The target is the bacterial small ribosomal subunit protein uS15.

Target sequence: MITKEEKQELVDRFGNGPDDTGTPEVQIAIFTKRIQRLTEHLKEHPNDNSTRHGLLDLVGKRRRLLNYLEDNEIERYRSIRDELELRK

Starting nanobody, numbered sequentially along the chain: QWQLVESGGGLVQAGGSLRLSCTASGFTSRIYVMGWYRQTAGNEREWVAFIFKNGATVYADSVKGRFTISRDNAKNTVYLQMNSLKPEDTAVYYCAALINTWDLDIHWGQGTPVTVSS

Predicted complex (target, then binder):
């Protein structure tokens, strides 16, 4: 769903170096983009339950990383939340 | 304000059934998807079953065929009918509601414990 170029932009913006795909902020950003894409897909394909299943899996994976930051790195949590506009 | 109130948890023997309910107030027309997570000791919450605004339902593989989610729109209530319960289903069950799926704000109920004895 997300292109190599889109992943690289997120790595450049949120990572600690050009190949840093393991940083929680990078993974949260990737999951957020994928969630947005799947949500848009479901507007056009409302009967696609396989996509609904995948969407809920991604929401859960992102929530786990956000919980990690909130519990251990509160300022990083606040920063990624604000950067991705996830407070609304 | 936002409020989710769960009920229906308890102790049940393996093979038995329970019905959980969750009533939402204060924002119900804005809920995109509503359903249930569960949490076993020492683990993260995992999603169980959800019903979307359009009525579509999805289930985790571990509960498919045994659990049924349904909704009563007049009461703003979702139900989780849990049949053929196994000890592995022992968890705290949390009602959850999302206004949209890209938002961080998963709105949680207080949790209702379910214990399935062997």
């Amino acid at each position: 769903m997300i292109t190599k170029e889109e992943k690289q932009e997120l790595v450049d913006r949120f990572g600690n170096g050009p190949d840093d795909t393991g940083t929680p902020e990078v993974q949260i950003a990737i999951f957020t983009k994928r969630i947005q894409r799947l949500t848009e897909h479901l507007k056009e394909h409302p009967n696609d339950n396989s996509t609904r299943h995948g969407l809920l899996d991604l929401v859960g994976k992102r929530r786990r990383l956000l919980n990690y930051l909130e519990d251990n790195e509160i300022e990083r949590y606040r920063s990624i939340r604000d950067e991705l506009e996830l407070r609304k | 304000q936002w409020q989710l109130v769960e009920s229906g948890g308890g102790l049940v023997q393996a093979g038995g059934s329970l019905r959980l309910s969750c009533t939402a107030s204060g924002f119900t027309s804005r809920i995109y998807v509503m359903g249930w997570y569960r949490q076993t000791a020492g683990n993260e919450r995992e999603w169980v079953a959800f019903i979307f605004k359009n009525g579509a339902t999805v289930y985790a593989d571990s509960v498919k065929g045994r659990f049924t989610i349904s909704r009563d729109n007049a009461k703003n209530t979702v139900y989780l009918q849990m049949n053929s319960l196994k000890p592995e289903d022992t968890a705290v069950y949390y009602c959850a509601a999302l206004i949209n799926t890209w938002d961080l704000d998963i709105h949680w109920g207080q949790g209702t414990p379910v214990t399935v004895s062997s």

All structures and binding outcomes here are computed predictions, not experimental results.

Problem: How does F52L in the binder's CDR2 affect the starting design?

Solution: It is predicted to be severely damaging. Binder F52 rests against target R52 and L56, whereas the leucine variant cannot be placed reliably. A flat aromatic ring probably covers these side chains better than a smaller, branched one.

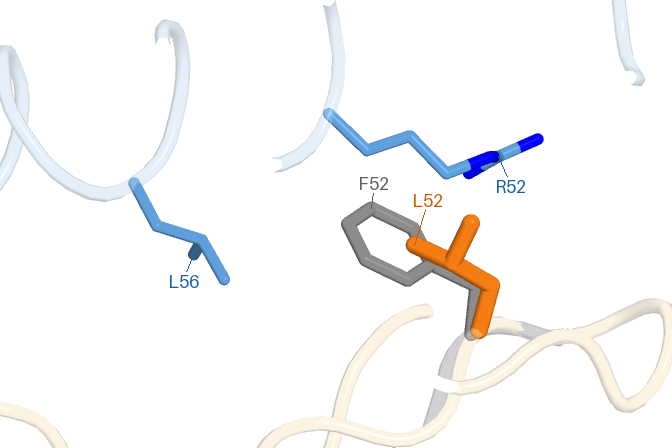
F52L overlaid on the earlier pose, with the old side chain gray, the new one orange, and target R52 and L56 blue. Only one of the repeated predictions is pictured each time, with dashes for its possible hydrogen bonds; only those that persist from model to model count as bonds in the text.

Problem: What follows from Y32R/F50L, in CDR1 and CDR2?

Solution: The design comes out far behind in the prediction, with no dependable pose. Originally, binder Y32 grazes target L42 and R52, and binder F50 lies against target L56. Charge repulsion or reduced hydrophobic cover could be responsible.

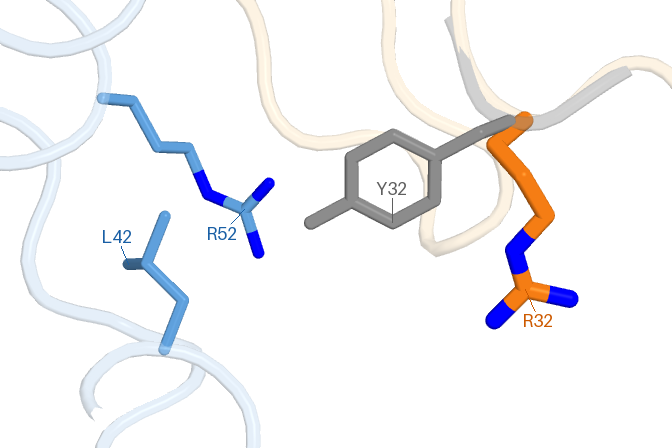
Y32R on the earlier pose, beside target L42 and R52.

Problem: What about Y32E alone?

Solution: It is predicted to be tolerated, without gain, and is not kept. The glutamate finds no lasting partner, while binder E44 gains a salt bridge to target R64. The tyrosine's faint contacts appear dispensable.

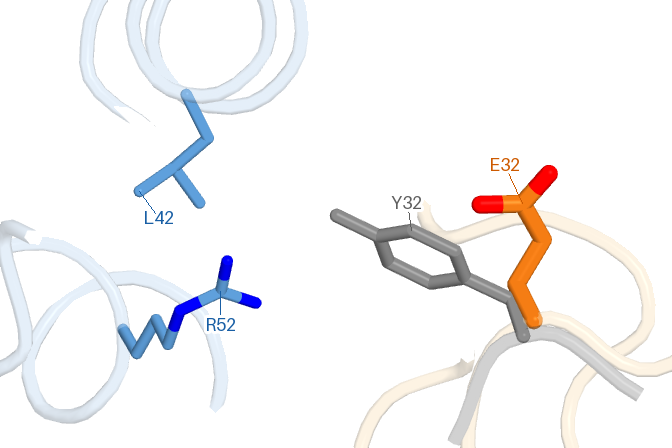
Y32E with target L42 and R52.

Problem: How does F50V/N54M/L104M/I106W fare?

Solution: This set is expected to hurt, and its pose is uncertain. It alters the binder's hydrophobic contacts from F50 to target L56, from L104 to target L66, R81 and L86, and from I106 to target R63. No single substitution can be blamed.

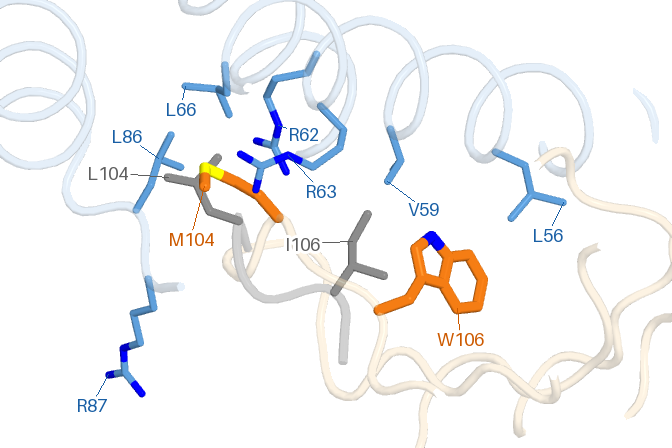
L104M/I106W amid target L56, V59, R62, R63 and L66.

Problem: What does F52Q/L98V do?

Solution: The modelled interface deteriorates sharply, leaving no trustworthy pose. Binder L98 only brushes target V59, so the likelier cause is replacing the ring over target R52 and L56 with a polar amide, consistent with F52L.

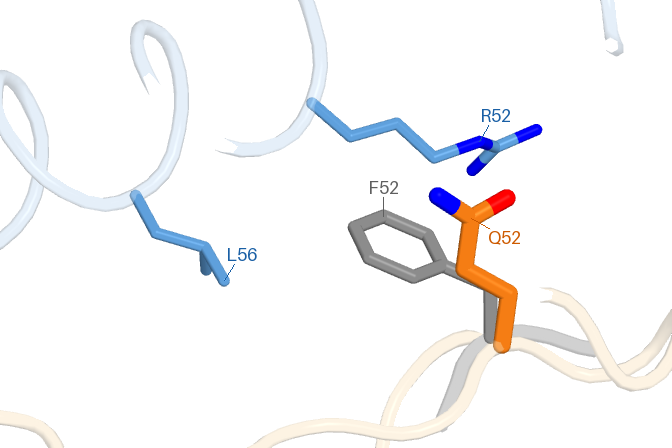
F52Q on the earlier pose, with target R52 and L56.

Problem: Where does V58P/L98W/D103I/L104T place the design?

Solution: Far behind in the prediction, without a reliable pose. Beforehand, binder V58 touches target R52, and binder D103 and L104 form backbone hydrogen bonds with target R62 and R63. Proline may distort CDR2, or the other substitutions may reshape CDR3.

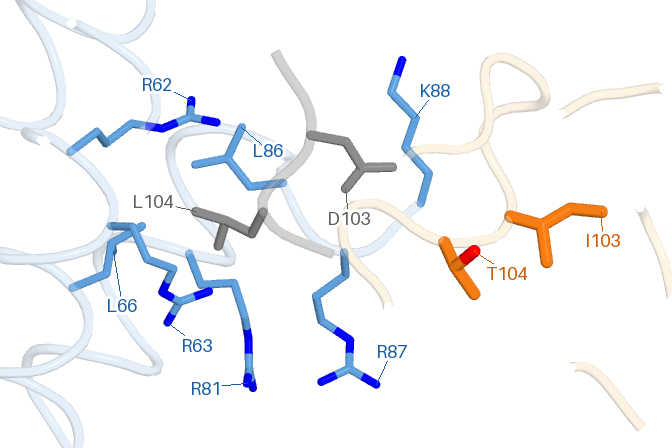
D103I/L104T on the earlier pose, near target R62, R63, L66 and R81.

Problem: What is the effect of T57I/I99G/N100S/W102R?

Solution: It comes out level in the prediction, so the start remains the best design so far. Binder T57, I99 and N100 have little target contact to lose. Hydrogen bonds from binder W102 to target R62 and binder T101 to target T39 disappear, perhaps offset by one from binder Y37 to the target's L56 backbone.

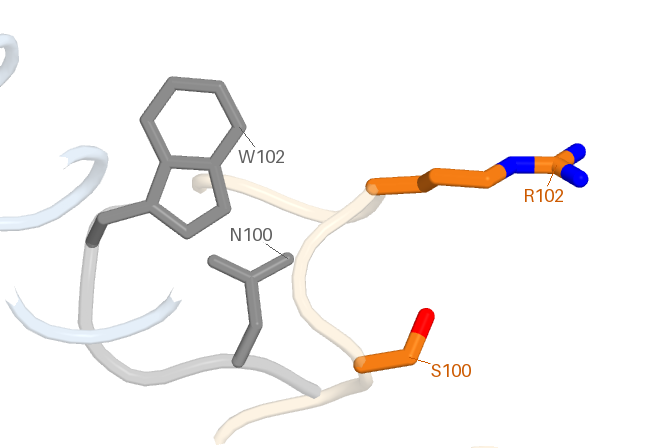
N100S/W102R, with the old binder overlaid on the new pose.

Problem: How does N54W/D103W compare?

Solution: The modelled interface improves, and both substitutions carry forward. Where asparagine made scant contact, binder W54 meets target L42 and P46 and hydrogen-bonds to the latter's backbone. Binder W103 retains the backbone bond to target R62 and lies against target R62 and L84. Large rings plausibly bury more surface, though this design cannot divide the credit.

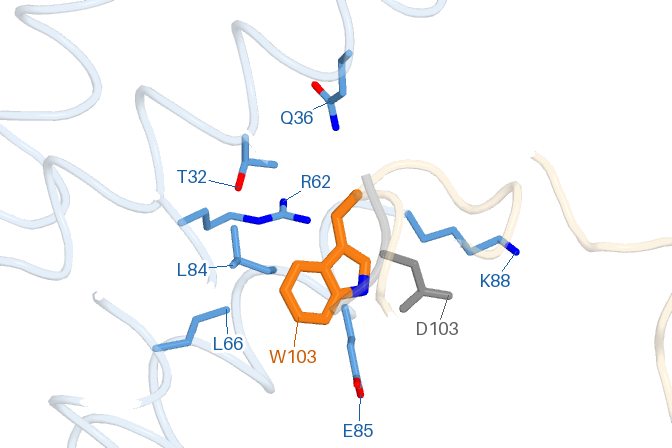
D103W with target R62, L66, L84 and E85.

Problem: What happens on adding F52E/V58F/L98Y/L104K?

Solution: The set is predicted to be highly damaging, and no clear pose emerges. In the best design so far, binder F52 and V58 share target L56, binder L98 meets target V59, and binder L104 now meets target I35 and L55. Charge or extra bulk probably suits these nonpolar partners poorly.

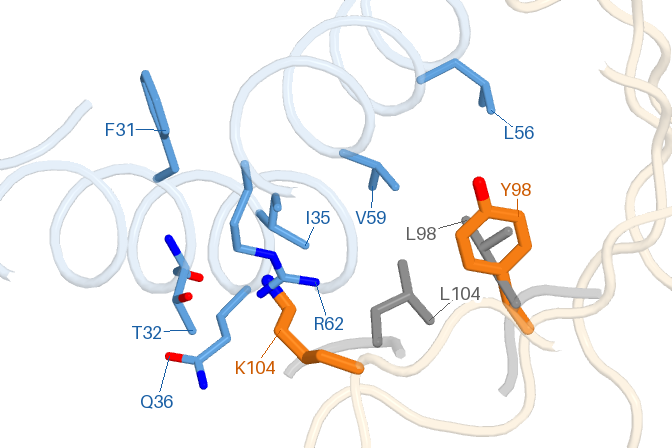
L98Y/L104K on the earlier pose, near target I35, L56, V59 and R62.

Problem: What does the reversal W103D do alone?

Solution: It is expected to hurt greatly. Aspartate preserves the backbone bond to target R62 but loses the ring's packing against target R62 and L84, and neighbouring binder W102 also sheds contacts. This isolates the W103 side chain as important.

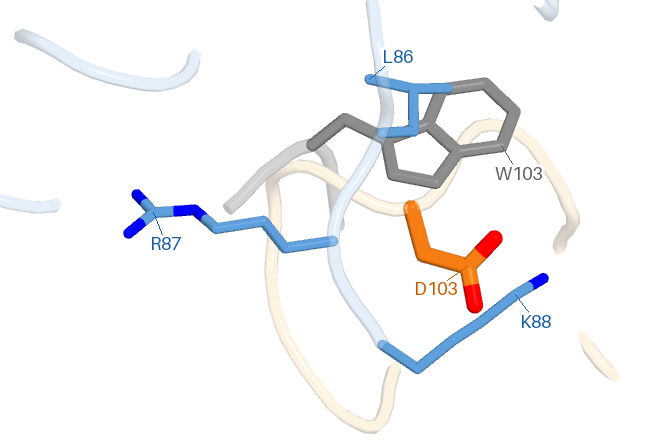
W103D, old binder on the new pose, with target L86, R87 and K88.

Problem: And W102K, one position earlier?

Solution: The design comes out behind in the prediction. Binder W102 now spreads over target Q36, L84, E85, R87 and K88. Lysine offers only a salt bridge to target E85, apparently too little compensation here.

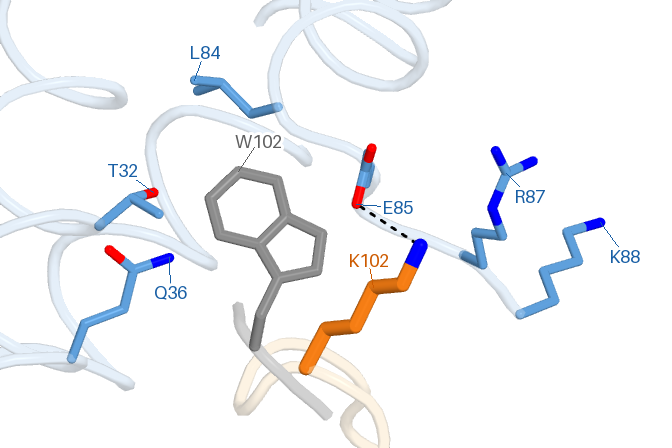
W102K among target Q36, L84, E85, R87 and K88.

Problem: How does the binder respond to L104R?

Solution: The modelled interface deteriorates badly, and the pose becomes unreliable. Binder L104 sits against target I35 and L55, a hydrophobic patch where arginine is probably costly to bury, especially near the positive target R62.

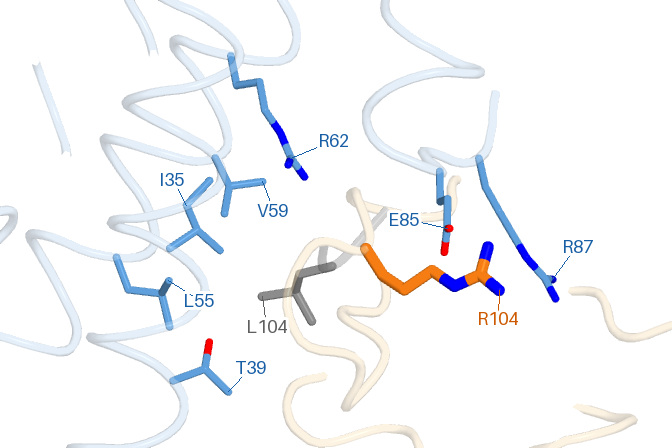
L104R with target I35, L55, V59 and R62.

Problem: What comes of T57Q in CDR2?

Solution: It is predicted to be strongly damaging, with no settled pose. Binder T57 makes only a backbone hydrogen bond to target R52, which glutamine could also make, so the contacts do not explain this.

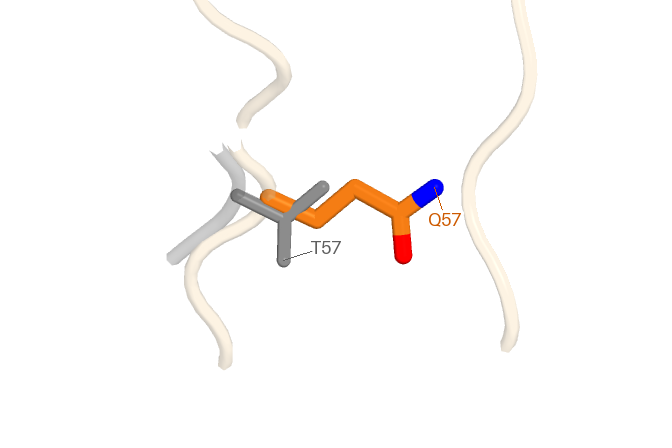
T57Q, with no target residue near enough to draw.

Problem: How does W54I/W102Y perform?

Solution: The pair is expected to hurt. Binder I54 still touches target P46 but loses the hydrogen bond, and binder Y102 keeps target Q36 and K88 while leaving L84, E85 and R87. The pose shifts and binder F52 comes off target L55 and L56, which may contribute.

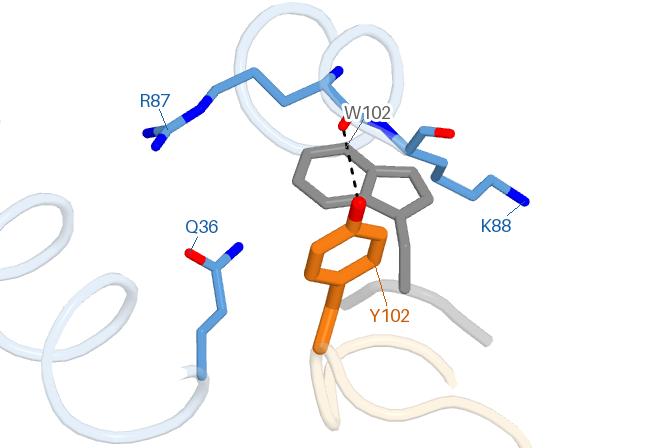
W102Y, old binder on the new pose, with target Q36, R87 and K88.

Problem: What results from W54N/T57I/W102K/I106L?

Solution: The combination is predicted to be advantageous and becomes the best design so far. Binder N54, I57 and K102 retain only glancing contacts. However, where binder I106 skimmed target R63, L106 presses against target V59 and R63, with a backbone bond to the latter. Binder framework Y37 also engages target L56 and G60. Leucine's different branching may let CDR3 seat better, but it is not tested alone. Although W102K is predicted to be damaging by itself, this combination accommodates it.

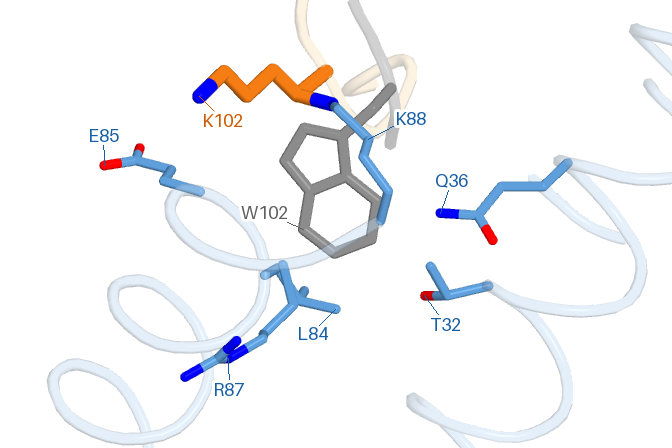
W102K near target Q36, L84 and E85.

Problem: How does V58I/W103D fare on this background?

Solution: It falls far behind in the prediction. Binder I58 adds contact with target L56, while binder F52 loses it. Binder D103 gains a salt bridge to target R87 but forfeits packing against target R62, L66, L84 and E85. Given the earlier W103D result, the missing ring is the likelier cause.

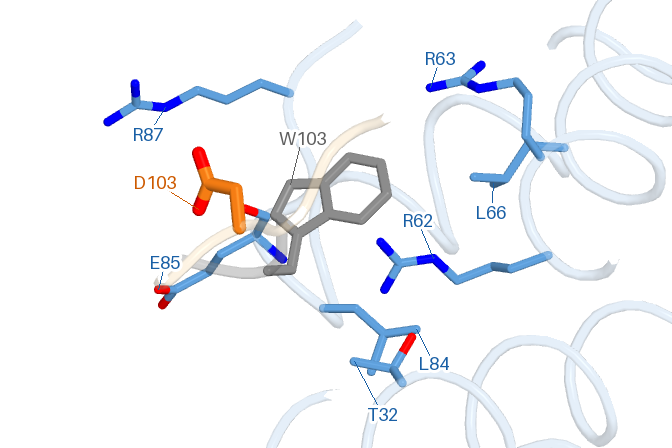
W103D with target R62, L66, L84, E85 and R87.

Problem: What does V33A in CDR1 change?

Solution: The design comes out ahead in the prediction, and A33 is kept. Neither side chain steadily touches the target, so the effect seems indirect. A smaller residue may give CDR3 room: binder W103 reaches target R81, and binder L104 trades target T39 for the more hydrophobic L55.

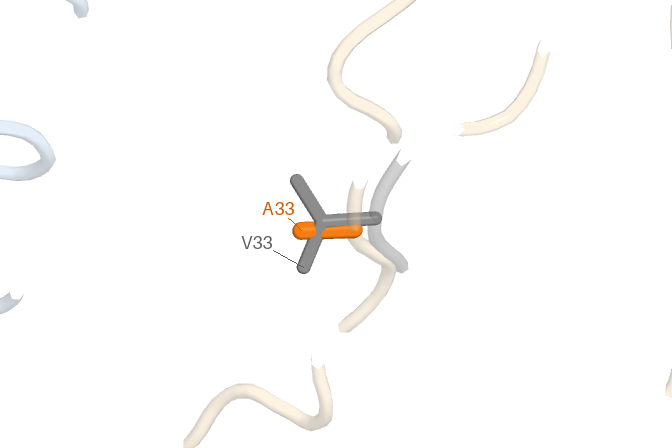
V33A, with no target residue within drawing range.

Problem: What is the effect of N54L?

Solution: The modelled interface is about as good as before, and N54 stays. Asparagine merely grazes target P46 and R52, and leucine makes no persistent contact, so little seems at stake.

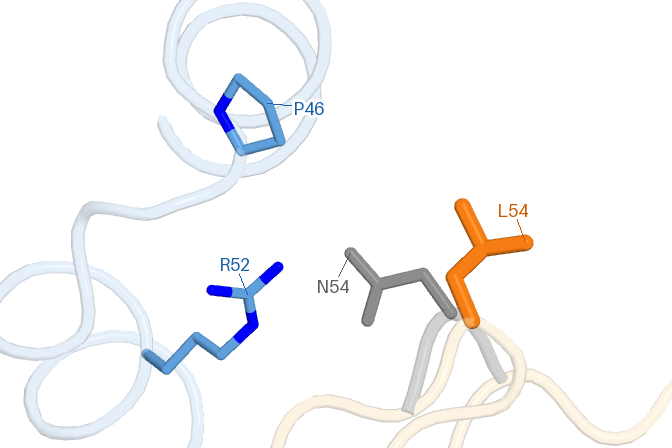
N54L beside target P46 and R52.

The best design overall carries V33A/T57I/W102K/D103W/I106L. It comes out far ahead of the start in the prediction, with a confidently modelled interface.

Final sequence: QWQLVESGGGLVQAGGSLRLSCTASGFTSRIYAMGWYRQTAGNEREWVAFIFKNGAIVYADSVKGRFTISRDNAKNTVYLQMNSLKPEDTAVYYCAALINTKWLDLHWGQGTPVTVSS

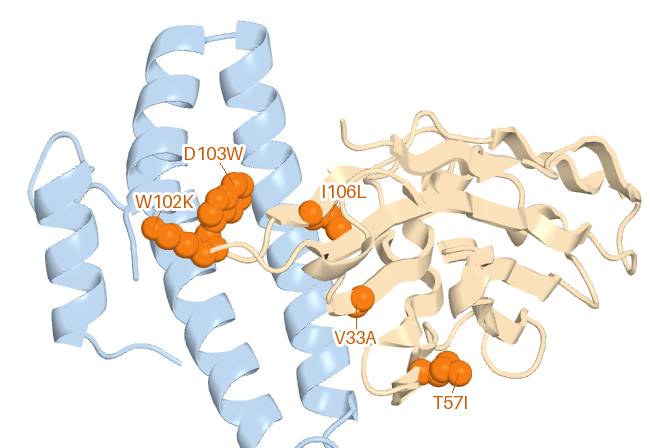
The final complex, with the target pale blue, the binder pale orange and side chains that differ from the start as orange spheres.

The predictions favor a binder that covers this target's helices with aromatic and aliphatic side chains. The clearest preferences are binder F52 against target R52 and L56, binder W103 against target R62, L66 and L84, and binder L104 against target I35 and L55. Binder L106 on target V59 and R63 and a small residue at binder position 33 accompany further gains. In the model, binder W47, F50 and V58 extend the cover around target H53 and L56, while acidic binder E44 and D105 pair with target R64 and R63, though none of these is tested singly.

The predictions disfavor removing the ring at binder position 52, putting positive charge at 104, placing glutamine at 57, and giving up the broad packing of W103, even in exchange for a salt bridge.